User: A glutamate on a helical face of Rothia ribosome recycling factor lies at the heart of the site this nanobody covers. What does the surface around it want from a binder?

Target: MGLDNIKNTVEQNLDKVKEAVEHGLDKAKEAINDKAGKDVVSNEHVAKVEDVINDKIDEVSQKLGDK

Starting nanobody: QVQLVESGGGLVQAGGSLRLSCAASGLIFSRYVMAWFRRAPGKEREFVAAIIIRDGSTYYADSVKGRFTISRDHAKNTVSLQMNSLRPEDTAVYYCAARRFFGTYGTYDESFYKYWGQGTRVTVSA

Folding the sequences together gives this model.
Amino acid sequence: MGLDNIKNTVEQNLDKVKEAVEHGLDKAKEAINDKAGKDVVSNEHVAKVEDVINDKIDEVSQKLGDK
Amino acid sequence: QVQLVESGGGLVQAGGSLRLSCAASGLIFSRYVMAWFRRAPGKEREFVAAIIIRDGSTYYADSVKGRFTISRDHAKNTVSLQMNSLRPEDTAVYYCAARRFFGTYGTYDESFYKYWGQGTRVTVSA
Repeated sequence: MGLDNIKNTVEQNLDKVKEAVEHGLDKAKEAINDKAGKDVVSNEHVAKVEDVINDKIDEVSQKLGDK
Repeated sequence: QVQLVESGGGLVQAGGSLRLSCAASGLIFSRYVMAWFRRAPGKEREFVAAIIIRDGSTYYADSVKGRFTISRDHAKNTVSLQMNSLRPEDTAVYYCAARRFFGTYGTYDESFYKYWGQGTRVTVSA
């Protein structure tokens, strides 16, 4: 098993985790807005959370690649 | 620094074809979703097409399905939009946009796209 195959498998598993997290973020947004009776959380807020998570994943991936 | 540079715009008669290109630099291409949006005169910017670079999955606005094809070139870090059977209502400035893949939920929504090109003008005459 080569390093490239391991990295591809990790990336594919991360993509599946991200999809699950995105669904959870969307459900949380809908629940918050429903309780508030108005749209207090927007898709822009969801996108910012996704960006923070991606930035953290990239930071970890870069450190691992440097080893 | 991420840069997106569009090219291939121009003037074409209705029924004709154009191919747009978007060259991406400063990013790890395989980690991104690349998309085309367009803004017609006096209108809001609207989604046209997207492609997930890692797996090649494509998404299209209903108004362009069957006429436009988005494609990727990993070696050149470019995305292309082949536009066939052009109509006057396709007249717009076309923008290349990029987001780091997170999921498919935000594919159609411009608020999920962080990086944008300057745009290339497409004019379709009757």

Model: All structures and binding effects here are predicted by computation, not measured in a laboratory. That glutamate is target E22, on a largely acidic surface. The nanobody's CDR3 loop surrounds it with a salt bridge from R99, packing from F102 and Y105, and backbone hydrogen bonds from T104 and Y105. Numbering runs sequentially along each chain and follows no antibody scheme.

User: How does Y105I in the nanobody fare as an opening round?

Model: Y105 rests against target E22 and D26 and also hydrogen-bonds to D26 and K29. The edit is predicted to impair binding, so the start remains the working design. No reliable pose emerges, though the loss of a hydrogen-bonding hydroxyl may matter on so polar a patch.

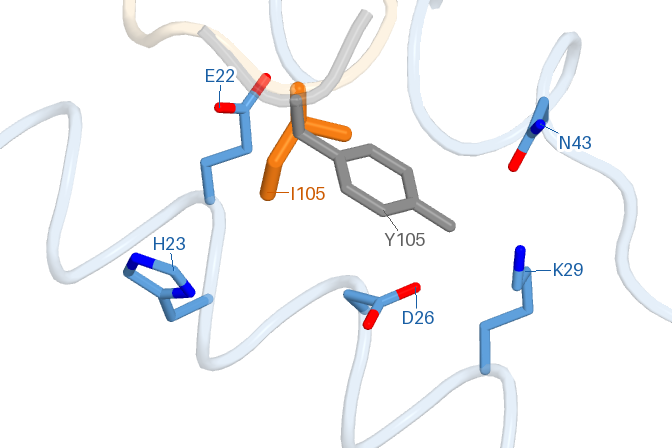
Y105I overlaid on the earlier pose near target E22, D26 and K29, with the old side chain gray, the new one orange and target residues blue. These views use one predicted model apiece and draw its polar contacts as dashes; the discussion ignores those that don't recur across predictions.

User: What about G106Y, next door in CDR3?

Model: G106 only grazes target E22. Predicted binding is improved, and G106Y enters the working design. The ring lies against target E22, D26, N43 and V46, and the tyrosine hydrogen-bonds to D26 and K29, taking over the K29 bond from binder Y105. Binder F102 and T104 also gain hydrogen bonds to target E19. Tyrosine probably fills space that glycine leaves empty while reaching polar partners at its edge.

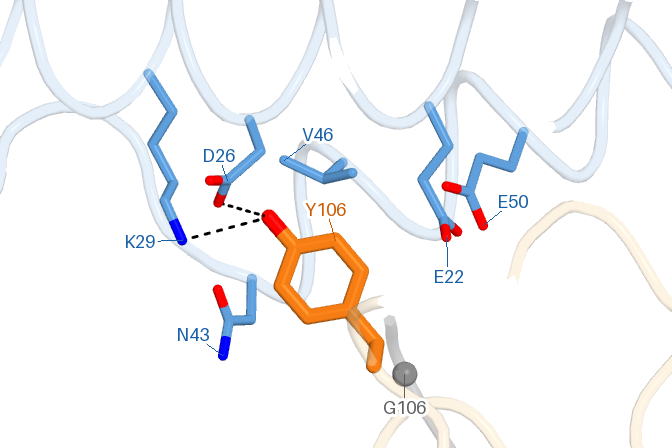
G106Y with target E22, D26, K29, N43 and V46.

User: And Y106R at the same position?

Model: Y106 covers the patch from target E22 to V46 and bonds to D26 and K29. Arginine is disfavored by the calculation, so tyrosine stays. R106 forms salt bridges with target E22, D26 and E50, but gives up N43, V46 and K29. Binder R99 loses its own bridge to E22, and the newly gained bonds to E19 disappear. Matching the target's charge apparently cannot make up for the ring's fit.

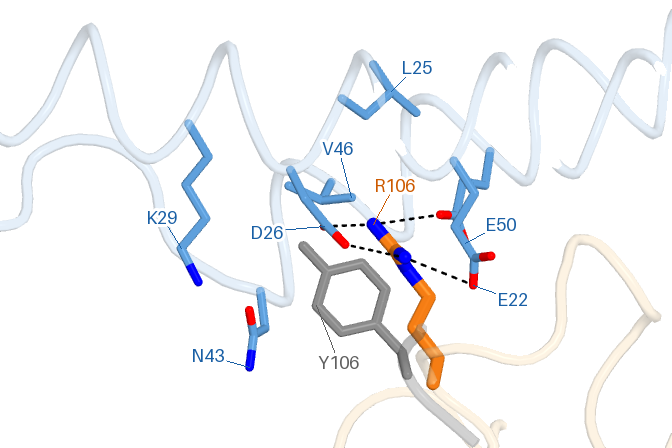
Y106R with target E22, D26, K29 and E50.

User: What does Y105W do?

Model: In the working design, Y105 still leans on and hydrogen-bonds to target E22 and D26. Predicted binding is sharply reduced, and the edit is dropped. The variant cannot be placed with confidence, so crowding by the larger indole is only a guess.

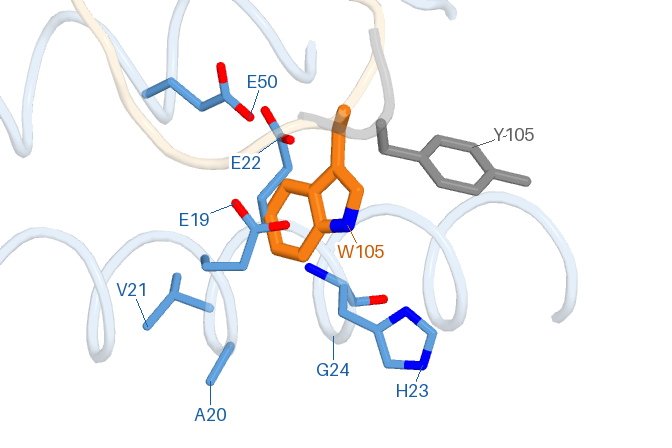
Y105W overlaid on the earlier pose near target E19, E22 and H23.

User: How about F102V, earlier in the loop?

Model: F102 nestles among target K18, V21, E22, E50, I53 and N54, and its backbone hydrogen-bonds to that of E19. Valine is predicted to be very harmful and is not kept. There is no dependable pose, but a short, branched side chain probably cannot span the nonpolar patch at V21 and I53.

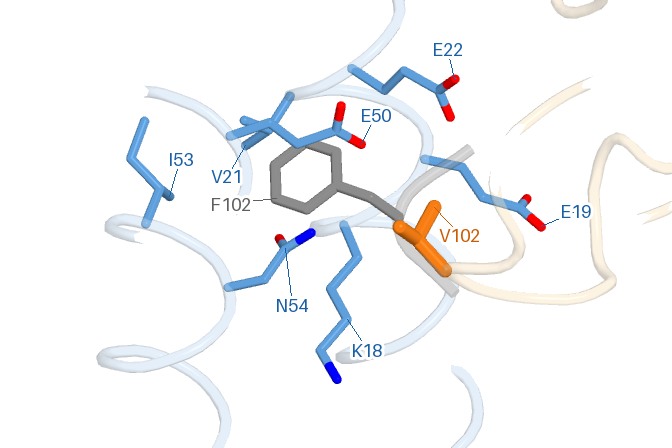
F102V with target K18, V21, E50 and I53.

User: And F102L?

Model: This edit replaces the same ring against target V21 and I53. It is strongly disfavored by the calculation, and F102 stays. The binding geometry is uncertain, but the result suggests that hydrophobic character is not enough without the ring's size and flat shape.

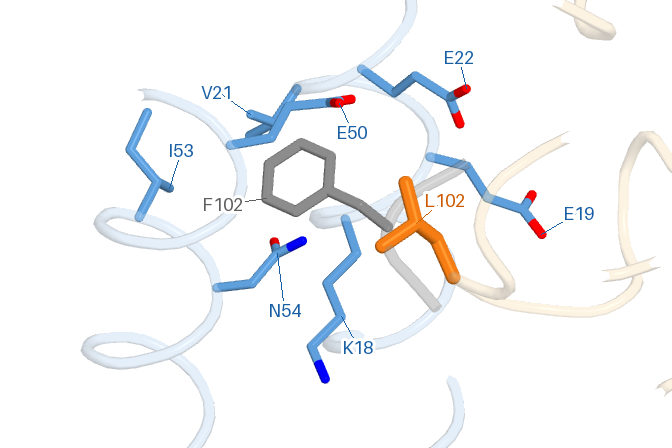
F102L with target V21, E22, I53 and N54.

User: What happens with G103L?

Model: G103, also in CDR3, makes only glancing contact with target E19 and E22. Leucine is predicted to impair binding and is set aside. No trustworthy pose shows why. The loop may pass too close to the helix here to admit a side chain.

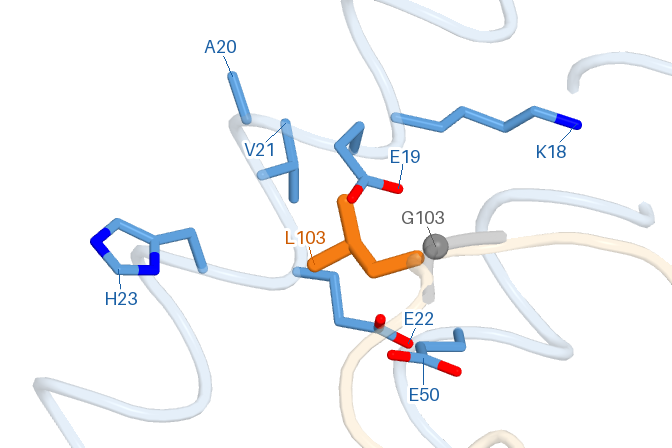
G103L overlaid on the earlier pose near target E19 and E22.

User: How does the round with F102E go?

Model: Besides its nonpolar neighbors, the F102 ring touches target E22 and E50. Predicted binding is greatly reduced, leaving the working design as it is. The new contacts are unresolved, but glutamate removes the ring and would plausibly add repulsion from those acids.

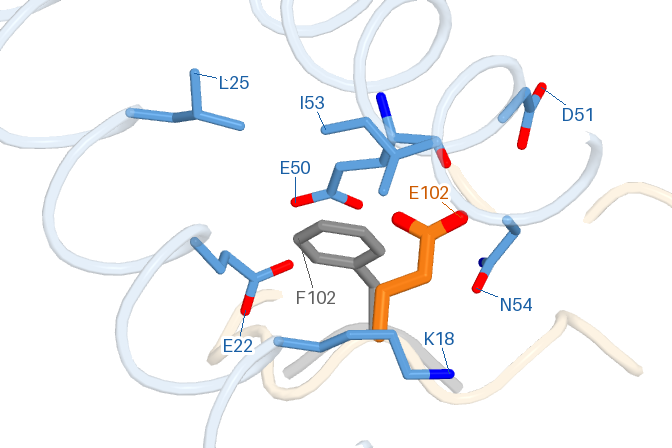
F102E overlaid on the earlier pose near target E22, E50 and I53.

User: What about Y105D?

Model: Y105 lies along target E22 and D26. Aspartate is predicted to impair binding severely and is not adopted. With no clear pose, the reason is an inference: a carboxylate would sit poorly beside the target's own negative charges.

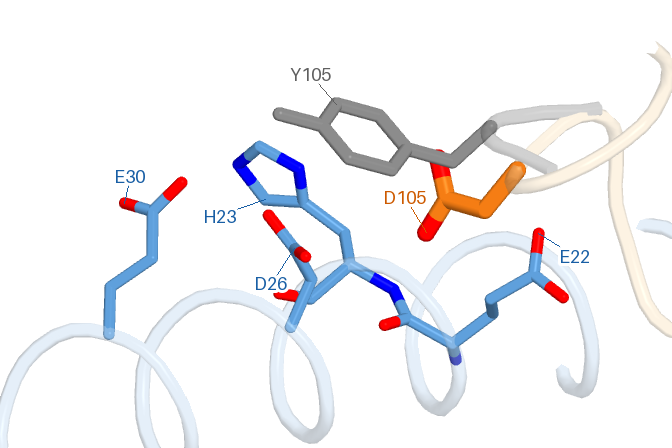
Y105D overlaid on the earlier pose near target E22, D26 and E30.

User: What is the prediction for G103R?

Model: G103 just brushes the acidic target residues E19 and E22. Arginine is heavily disfavored by the calculation, so glycine remains. No convincing complex emerges. Complementary charge is presumably of little use if the side chain has no room.

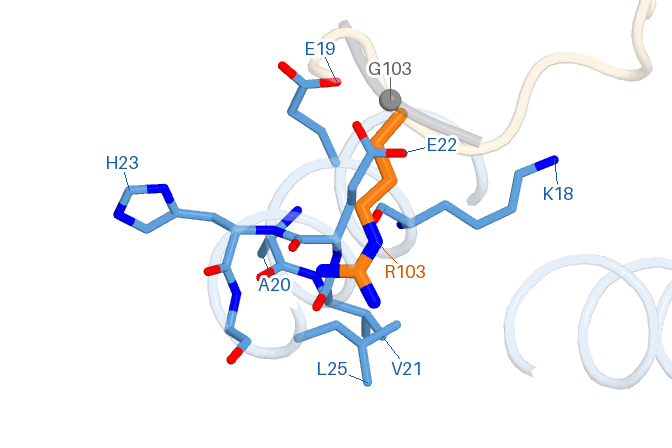
G103R overlaid on the earlier pose near target K18, E19 and E22.

User: And G103H?

Model: The starting point is again glycine's light touch on target E19 and E22. Histidine is predicted to be very harmful and is discarded. Its placement is uncertain too. Since leucine, arginine and histidine all lose ground, the position may need glycine's small size or its unusual backbone freedom.

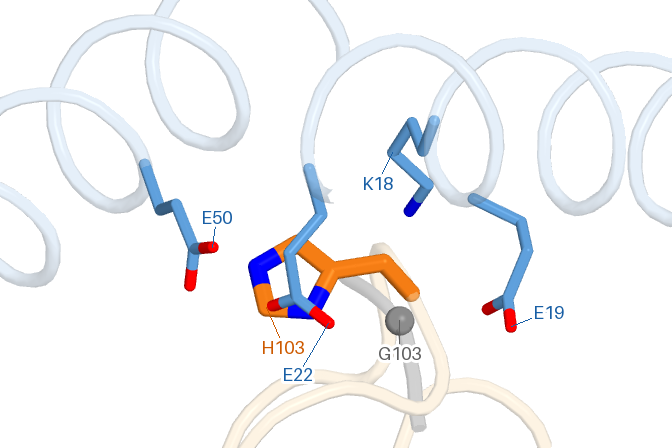
G103H overlaid on the earlier pose near target E19, E22 and E50.

User: How does Y105T compare?

Model: Y105 contacts target E22 and D26, with a backbone hydrogen bond to the former and a hydrogen bond to the latter. Threonine is predicted to improve binding and joins G106Y in the working design. It preserves the packing and the backbone bond, and trades the bond to D26 for another to E22, while binder T104 loses one to target E19. A compact, neutral hydroxyl may suit this spot. Similarly branched isoleucine lacks that group, although its round precedes G106Y, while tryptophan is bulky and aspartate is charged.

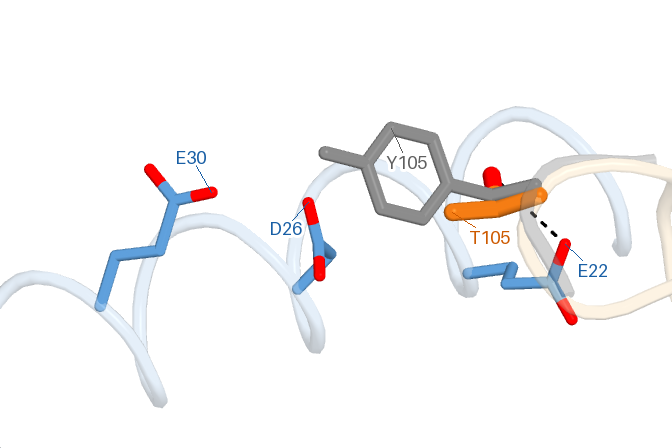
Y105T with target E22, D26 and E30.

User: What does R100L change?

Model: R100 in CDR3 rests on target N54 and forms a salt bridge with D58, but sits near the like-charged K18. Predicted binding is essentially unchanged, and the working design keeps arginine. Leucine still touches N54, though the bridge goes, as does a backbone bond from binder F101 to N54. Relief of the repulsion may offset those losses.

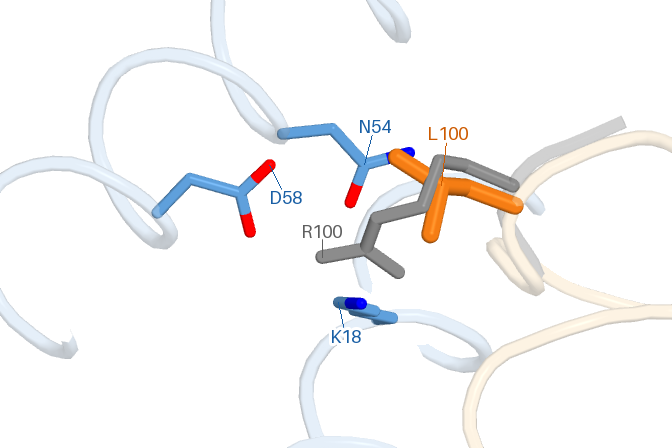
R100L with target K18, N54 and D58.

User: And S111V, farther along CDR3?

Model: S111 skims target N43, E44 and A47. Valine is favored by the calculation and is carried forward. It settles against E44, probably using its methyl groups to cover the hydrocarbon part of that side chain. Even a charged residue offers some nonpolar surface.

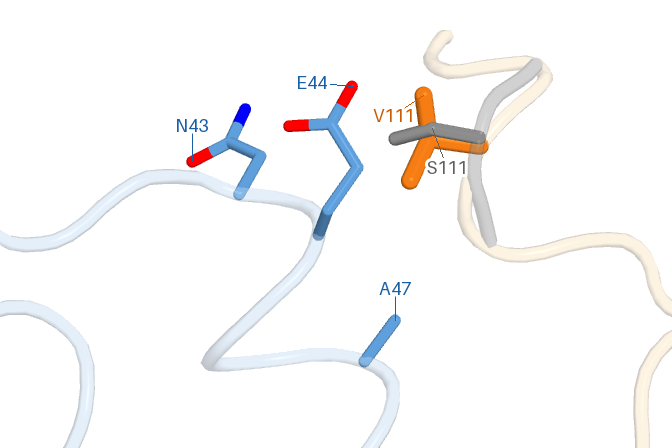
S111V with target N43, E44 and A47.

User: What comes of F102H?

Model: F102 reaches from target K18, V21 and E22 across to E50, I53 and N54. Predicted binding is much reduced, so phenylalanine is retained. Histidine touches and hydrogen-bonds to E50 and N54 but loses the rest, and binder R31 loses its salt bridge to target D58. A smaller, polar ring seems unable to cover the hydrophobic patch.

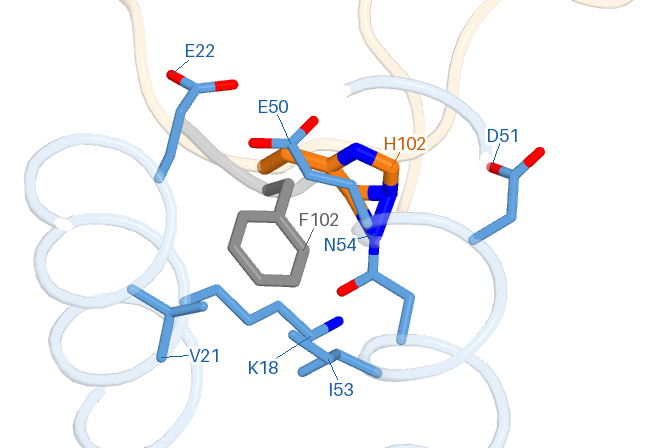
F102H with target V21, E50, I53 and N54.

User: What about Y106N?

Model: Y106 sits against target E22, D26, N43 and V46, bonding to D26 and K29. Asparagine is predicted to be very harmful and is left out. It scarcely reaches the target, and both the R99 bridge to target E22 and the F102 backbone bond to E19 vanish. Arginine costs those same contacts, suggesting that tyrosine also helps position the rest of the loop.

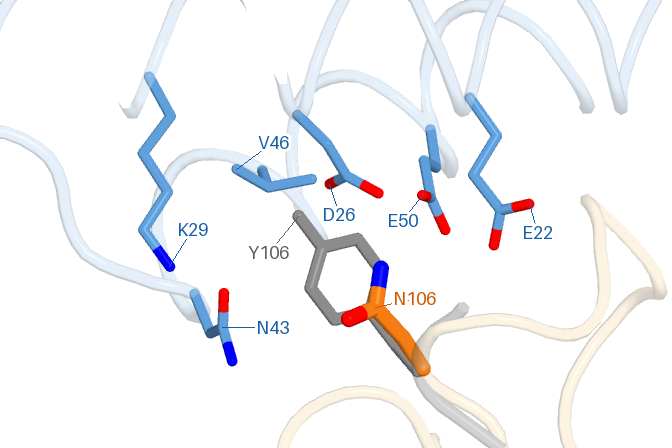
Y106N with target E22, D26, N43 and V46.

User: Which design ranks best overall?

Model: The one carrying Y105T/G106Y/S111V, which has a confidently modelled interface and greatly improved predicted binding over the start.

Its sequence: QVQLVESGGGLVQAGGSLRLSCAASGLIFSRYVMAWFRRAPGKEREFVAAIIIRDGSTYYADSVKGRFTISRDHAKNTVSLQMNSLRPEDTAVYYCAARRFFGTTYTYDEVFYKYWGQGTRVTVSA

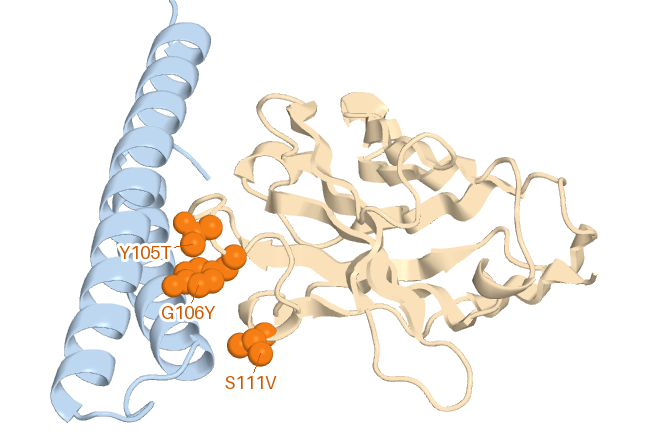
The whole final complex, with the target pale blue, the binder pale orange and side chains that differ from the start as orange spheres.

User: So what does this target want from a binder?

Model: The predictions favor a CDR3 fitted closely around target E22. That means phenylalanine at 102 against V21 and I53, glycine at 103, threonine at 105 bonding to E22, and tyrosine at 106 reaching D26 and K29. Valine at 111 adds contact with target E44.

In the model, binder R31, R54 and R99 pair with target acids, D109 bonds to target N43, and F112 covers V46 and A47, though no edit tests their importance. Position 100 accepts either arginine or leucine.

The predictions disfavor smaller or polar replacements at 102, sizeable side chains at 103, isoleucine, tryptophan or aspartate at 105, and asparagine at 106. Acidic as this surface is, they also disfavor arginine at 103 and 106, where fit appears to matter more than added positive charge.